# Nanobody variants against a DUF4258 domain-containing protein

The nanobody covers a surface of helices, strands and loops on a bacterial DUF4258 domain-containing protein. The site includes a small hydrophobic patch near the N-terminus, a group of acidic side chains flanked by arginines, and a polar turn. Every structure and binding effect described here is inferred by computation, and none is measured.

Target sequence: MELPDQQAFIDRKARENIEHPDGTQMDGSRHAITEMIQDQLTRSEVETALADCEIIEDYPTTHRSLPDCLVLGRLPNTQPLHAVAAIDEARDRIFVVTIYRPSPKRWEHDWRTRKSLLS

Starting nanobody: EVQLVESGGGVVQPGGSLRLSCAASGFTVSSYNMYWYRQAAGIERELIASIRRSGSTNYVDSVKGRFTISRDNSENTMYLQMNSLRAEDTGLYYCAASVLVRRGGDTFVYQTYWGQGTLVTVSS

Predicted starting complex, target first:
């Protein structure tokens, strides 16, 4: 699945999840839920941010793992959100592996360009 | 070729209004997330408003209720309606779009394209 098809899949599932928020369209790991609590993010804010997110890094699958990608979404007051989303075609859902507020120490102001590790 | 051209900037008194335009070519404005940034002298660009592929919008708190971002698909143009302007709104306003492009071989990436900016001055 190429990047345009991955983005379309994520867009569809995240919008369907707003209509049917029962976990069948989008589900999250225990780690992602813990990070939401630590970062004081509501489920609604995260779901809204993911409905119009942009894939910024594509992580190639290894043997038998789901393909995943890093996405950039926007929280209220234009604040950035990063998430790692796995595409599960077999279950027709996305699975959120981790969620965090990106650090300006590691990301340029566009929140999609990584800063040098040695700065 | 992707191009963005801003227009509509000018000098306005406090409390006044302006509408900025961002004419796009090389892509369809409704297909991608688009943004307005502003830059005051000596300060880094700040994102102030966005409109997503779905049509949903997001604003920084300092402009909520005063600025409205919108798109006209028939004109392939994004707008920023700015009301109740204040001196702190003075700056160079840029539109931006995150557009999916082919980067060689079979790889695709989102790339940010910028206009050249339009100046807004709010002064007595």
């Amino acid at each position: 699945m190429e990047l345009p098809d991955q983005q379309a899949f994520i867009d569809r599932k995240a919008r369907e999840n707003i209509e049917h928020p029962d976990g069948t369209q989008m589900d999250g790991s225990r780690h992602a839920i813990t990070e939401m609590i630590q970062d004081q993010l509501t489920r609604s804010e995260v779901e809204t941010a993911l409905a119009d997110c942009e894939i910024i890094e594509d992580y190639p699958t290894t043997h038998r793992s789901l393909p995943d990608c890093l996405v950039l979404g926007r929280l209220p007051n234009t604040q950035p959100l990063h998430a790692v989303a796995a595409i599960d075609e077999a279950r027709d859902r996305i699975f959120v592996v981790t969620i965090y507020r990106p650090s300006p120490k590691r990301w340029e102001h566009d929140w999609r360009t990584r800063k040098s590790l040695l700065s | 070729e992707v191009q963005l051209v801003e227009s509509g900037g000018g000098v306005v008194q406090p409390g006044g209004s302006l509408r900025l335009s961002c004419a796009a070519s090389g892509f369809t404005v409704s297909s991608y997330n688009m943004y307005w940034y502003r830059q005051a002298a000596g300060i880094e660009r700040e994102l102030i408003a966005s409109i997503r592929r779905s049509g949903s919008t997001n604003y920084v708190d300092s402009v909520k209720g005063r600025f409205t971002i919108s798109r006209d698909n028939s004109e392939n143009t994004m707008y920023l309606q700015m009301n109740s302007l204040r001196a702190e709104d003075t700056g160079l306003y840029y539109c931006a779009a995150s557009v999916l492009v082919r980067r060689g071989g079979d790889t695709f990436v989102y790339q940010t394209y910028w206009g050249q900016g339009t100046l807004v001055t709010v002064s007595s």

Numbering runs sequentially along each chain and follows no antibody scheme. At the start, CDR1 and CDR2 face target Asp11, Asp52 and Glu54, CDR3 reaches target Leu3, Pro4 and Arg112, and the framework meets target Asn77, Thr78 and His109. All replacements are in the binder.

## Step 1: F108W

The F108W variant is predicted to show far stronger binding than the starting design. In CDR3, Phe108 rests against target Leu3 and Pro4. Trp108 keeps those contacts and also reaches target Glu2, forming a hydrogen bond. The indole probably suits this spot because it combines a broad nonpolar face with an NH donor.

Elsewhere, binder Asn33, Arg52 and Arg53 gain hydrogen bonds, while Arg53 leaves target Gln7 and binder Thr112 loses its bond to target Arg112. This variant becomes the running best.

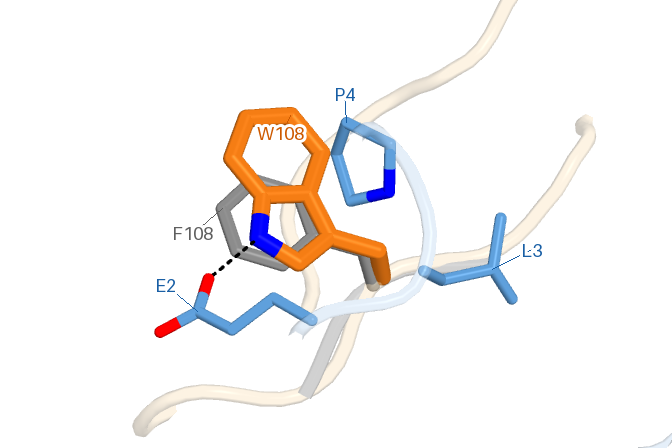
F108W beside target Glu2, Leu3 and Pro4, with the old side chain gray, the new one orange and target residues blue. Only one of the repeated predictions is pictured each time, with dashes for its possible hydrogen bonds; the text goes by what most predictions agree on, which may be fewer bonds.

## Step 2: S54Y/N58W

Against this target, S54Y/N58W is predicted to be a far worse binder than the running best. In CDR2, Ser54 hydrogen-bonds to target Asp52, and Asn58 to the backbone of target Leu75 and Thr78. The variant cannot be placed reliably, so its contacts are unknown. Large rings may crowd these polar sites, but neither replacement can be blamed alone.

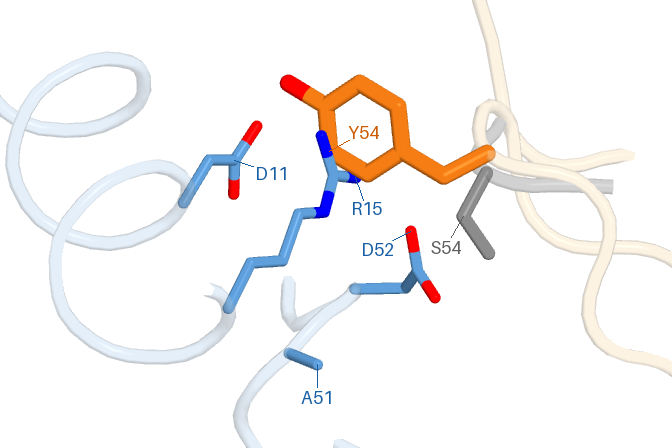
S54Y laid onto the earlier design's pose, near target Asp11, Arg15, Ala51 and Asp52.

## Step 3: W108L

For W108L, computed binding is far weaker than that of the running best. No dependable complex emerges. Leucine is hydrophobic, but it has neither a donor for target Glu2 nor a flat ring to cover target Leu3 and Pro4, which suggests that hydrophobicity alone is insufficient here.

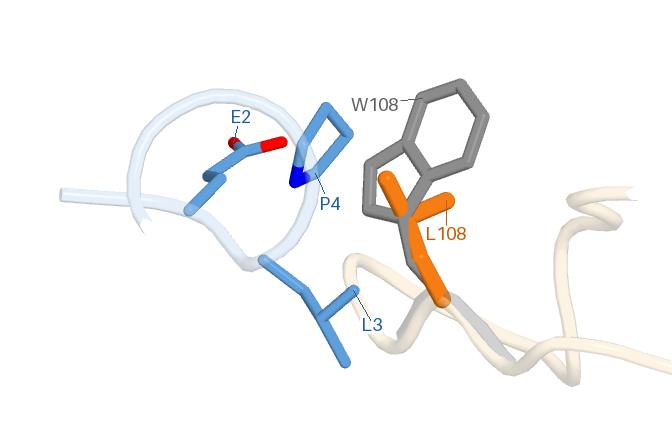
W108L overlaid on the earlier pose, with target Glu2, Leu3 and Pro4.

## Step 4: N33W/S98G

The N33W/S98G variant is expected to bind far more weakly than the running best. Asn33 in CDR1 hydrogen-bonds to target Glu54 and the Asp52 backbone, while Ser98 in CDR3 bonds to target Arg112. The variant's placement is uncertain. Tryptophan may be too bulky, and glycine removes the bonding hydroxyl, but their effects are not separated.

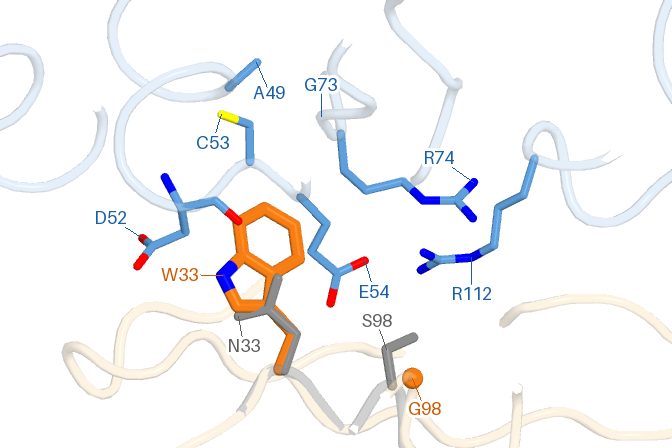
N33W/S98G laid onto the earlier pose, around target Asp52, Glu54, Arg74 and Arg112.

## Step 5: N58F

N58F is modelled as about as good a binder as the running best. Phe58 trades the asparagine's hydrogen bonds to the target backbone for packing against target Pro76 and Thr78. Binder Asn33 and Tyr35 lose interactions with target Glu54, and binder Arg52 loses its bond to target Arg74. The new nonpolar contact may offset these losses. Asn58 stays.

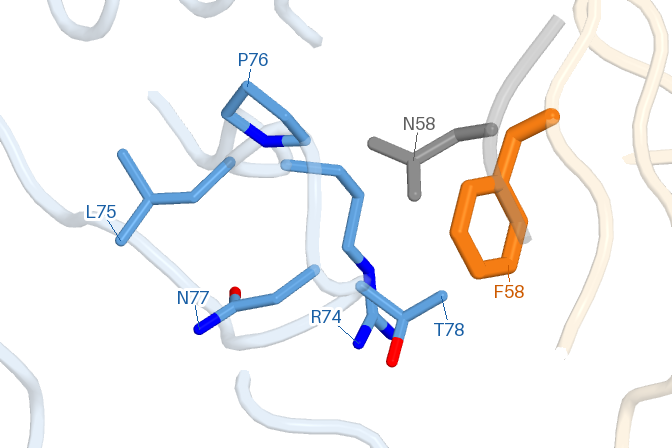
N58F next to the target stretch from Arg74 to Thr78.

## Step 6: S54R

With S54R, predicted binding is far weaker than that of the running best. Ser54 engages target Asp52 through both backbone and hydroxyl, whereas the variant finds no convincing binding mode. Although arginine complements an aspartate in charge, it may be too long for this site or be repelled by target Arg15.

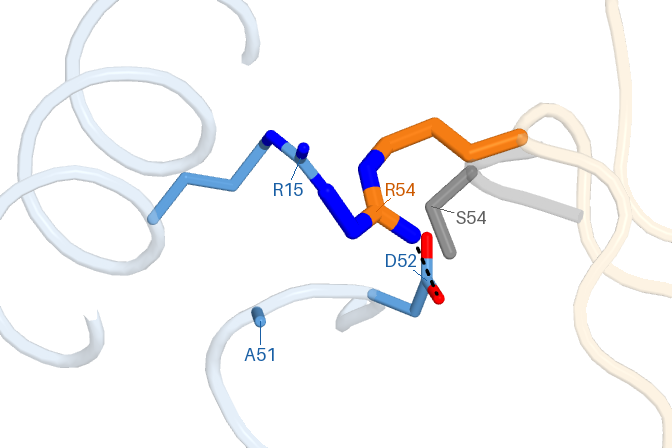
S54R with target Arg15, Ala51 and Asp52.

## Step 7: R53K

The R53K variant is expected to bind on par with the running best. In CDR2, Arg53 forms a salt bridge with target Asp11 and bonds to the backbone of target Asp52 and Cys53, but lies near the target's positive Arg15. Lysine keeps the bridge and the Cys53 bond, losing both the Asp52 bond and the close approach to Arg15.

Binder Asn33, Tyr35 and Leu47 also lose contacts, yet the conserved charge appears sufficient. Arg53 stays.

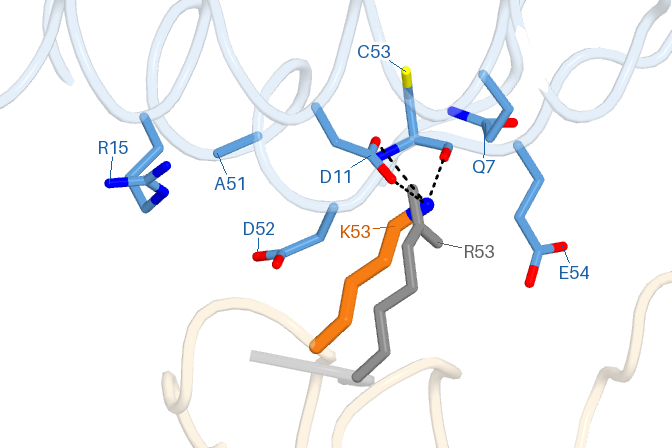
R53K among target Asp11, Arg15, Asp52 and Cys53.

## Step 8: S54T/Y59F

S54T/Y59F is computed to be a far worse binder than the running best. Its geometry is unresolved. Before the change, Ser54 bonds to target Asp52, while Tyr59, also in CDR2, only grazes target Asn77 and Thr78. Threonine's extra methyl could disturb a close fit, though loss of the tyrosine hydroxyl may also matter.

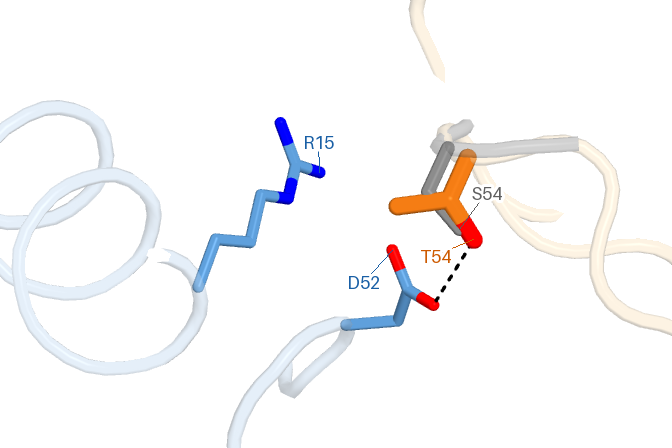
S54T beside target Arg15 and Asp52.

## Step 9: R53S

For R53S, modelled binding is far weaker than that of the running best. No trustworthy pose results. Serine is short and neutral, so it cannot form the salt bridge to target Asp11 that arginine and lysine share, a likely reason for the drop.

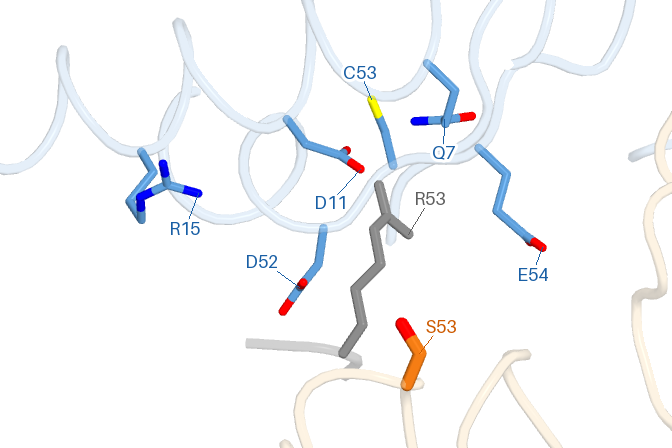
R53S near target Asp11, Arg15, Asp52 and Cys53.

## Step 10: N33D/Y110H

The N33D/Y110H variant is expected to show far weaker binding than the running best. Its contacts cannot be assigned. Aspartate would replace the donor of binder Asn33 with a negative charge beside target Glu54. In CDR3, histidine may fall short of Tyr110's hydrogen bond to target Gln7 and its packing against Gln7 and Glu54. Either or both could be responsible.

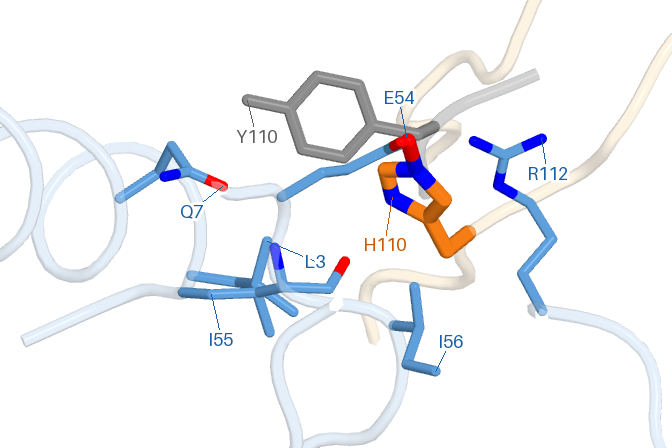
Y110H with target Gln7, Glu54, Ile55 and their neighbours.

## Step 11: R52L/S56G

Against this target, R52L/S56G is predicted to be a better binder than the running best. In CDR2, Leu52 lies against target Asp52 as the arginine did, but lacks its bond to the backbone of target Arg74. Binder Ser56 only brushes target Asp52, and Gly56 makes no lasting contact. Binder Tyr35 also loses its bond to target Glu54.

These contacts do not explain the gain, and neither replacement is tested alone. Both are carried forward.

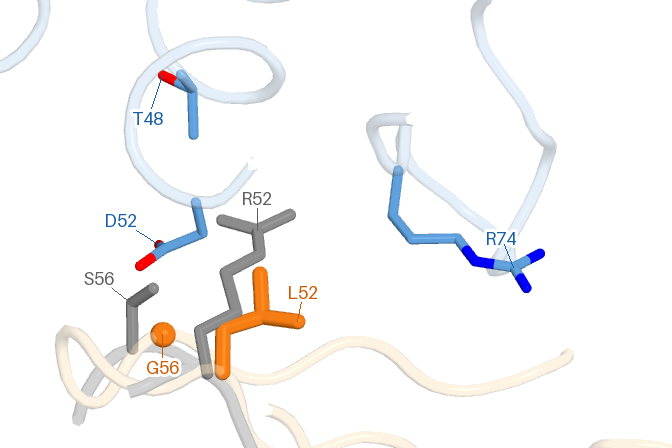
R52L/S56G near target Thr48, Asp52 and Arg74.

## Step 12: Y59R/D106S

With Y59R/D106S, computed binding is stronger than that of the running best. Arg59, like the tyrosine, hardly meets target Asn77 and Thr78. In CDR3, Asp106 holds a negative charge near target Glu2, whereas neutral Ser106 settles against it. Relief of repulsion is a plausible cause, although the pair shares the credit.

Binder Glu44, Asp61 and Tyr110 add contacts with target His109, Asn77 and Ile55, respectively. Both replacements join the running best.

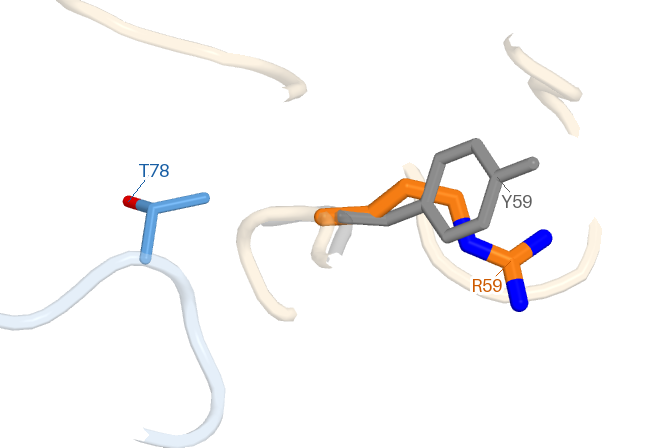
Y59R beside target Thr78.

## Step 13: R53K/S98D

The R53K/S98D variant is predicted to show weaker binding than the running best. Lys53 again keeps the bridge to target Asp11 and loses the bond to the target Asp52 backbone. Asp98 turns serine's hydrogen bond with target Arg112 into a salt bridge, but presses against the target's negative Glu54. Binder Asp61 loses contacts with target Asn77.

Since R53K alone is about neutral on an earlier background, repulsion at Asp98 is the likelier cause, though unproven. Neither replacement is kept.

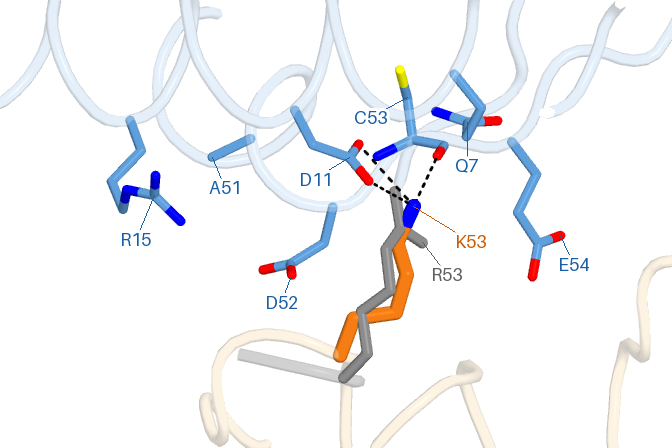
R53K with target Gln7, Asp11, Arg15 and Ala51 through Glu54.

## Step 14: R53E

R53E is modelled as a far worse binder than the running best. It has no well-defined placement. Glutamate would put a negative charge near target Asp11 and Asp52, probably turning arginine's attraction into repulsion.

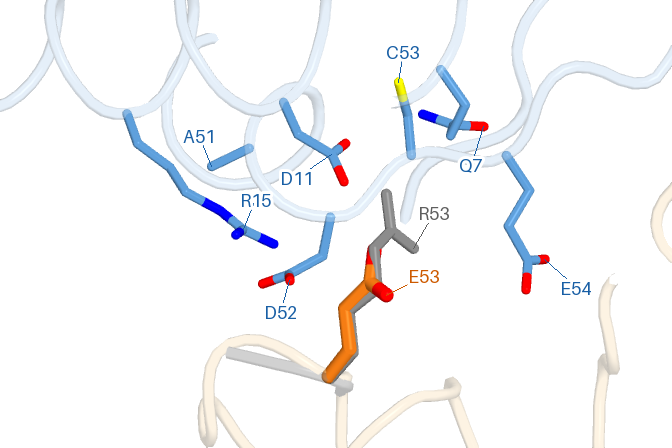
R53E superposed on the earlier pose, near target Asp11, Arg15 and Asp52.

## Step 15: N33K

For N33K, predicted binding is far weaker than that of the running best. The complex is too uncertain to interpret. Lysine offers target Glu54 an opposite charge, but probably cannot reproduce the compact amide's bonds to both that side chain and the target Asp52 backbone.

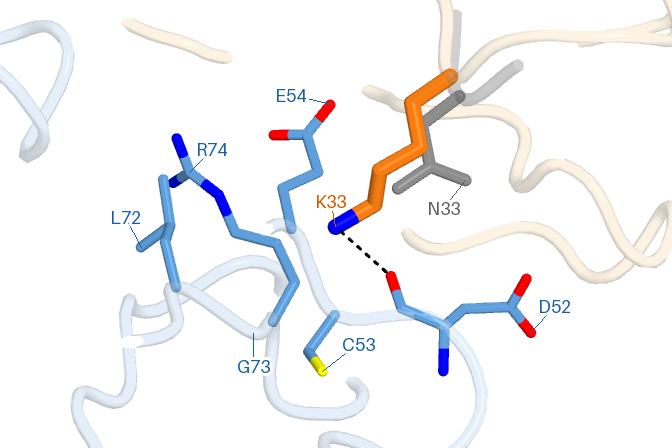
N33K among target Asp52, Cys53, Glu54 and Arg74.

## Step 16: W108K

The W108K variant is expected to bind far more weakly than the running best. Lys108 merely skims target Leu3 and Pro4 and makes no salt bridge with target Glu2. Framework residues gain packing against target His109 and Arg74, while binder Asp61 and Tyr110 lose hydrogen bonds. As with leucine, the missing aromatic face is the likely cost. Trp108 stays.

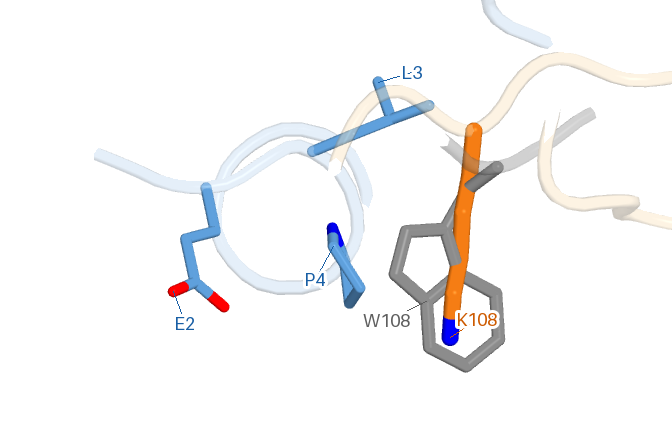
W108K beside target Glu2, Leu3 and Pro4.

## The resulting design

The overall best is the step 12 variant, R52L/S56G/Y59R/D106S/F108W. It is predicted to bind far better than the start, and its interface is modelled with confidence.

Final sequence: EVQLVESGGGVVQPGGSLRLSCAASGFTVSSYNMYWYRQAAGIERELIASILRSGGTNRVDSVKGRFTISRDNSENTMYLQMNSLRAEDTGLYYCAASVLVRRGGSTWVYQTYWGQGTLVTVSS

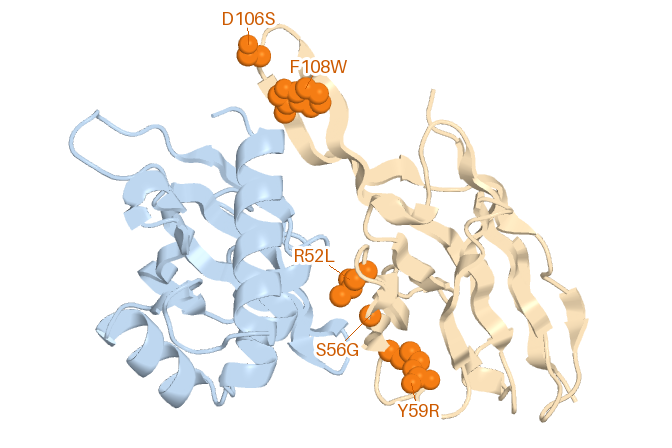
The final complex, with the target pale blue, the binder pale orange and side chains that differ from the start as orange spheres.

## What this target wants from a binder

The predictions favor an aromatic residue at binder position 108, preferably tryptophan, covering target Leu3 and Pro4 and bonding to Glu2. They also favor arginine or lysine at 53, paired with target Asp11. Compact polar side chains suit the centre, where binder Asn33, Ser54 and Ser98 meet target Glu54, Asp52 and Arg112, with binder Tyr110 alongside. The evidence for positions 98 and 110 comes only from paired replacements.

Binder position 58 accepts asparagine or phenylalanine. Leu52 with Gly56, and Arg59 with Ser106, are favored as pairs. The predictions disfavor leucine or lysine at 108, serine or glutamate at 53, larger side chains at 33 and 54, and probably acidic residues facing target Glu2 or Glu54. Positive charge alone does not appear to satisfy this target's acidic residues, as the side chain must also fit.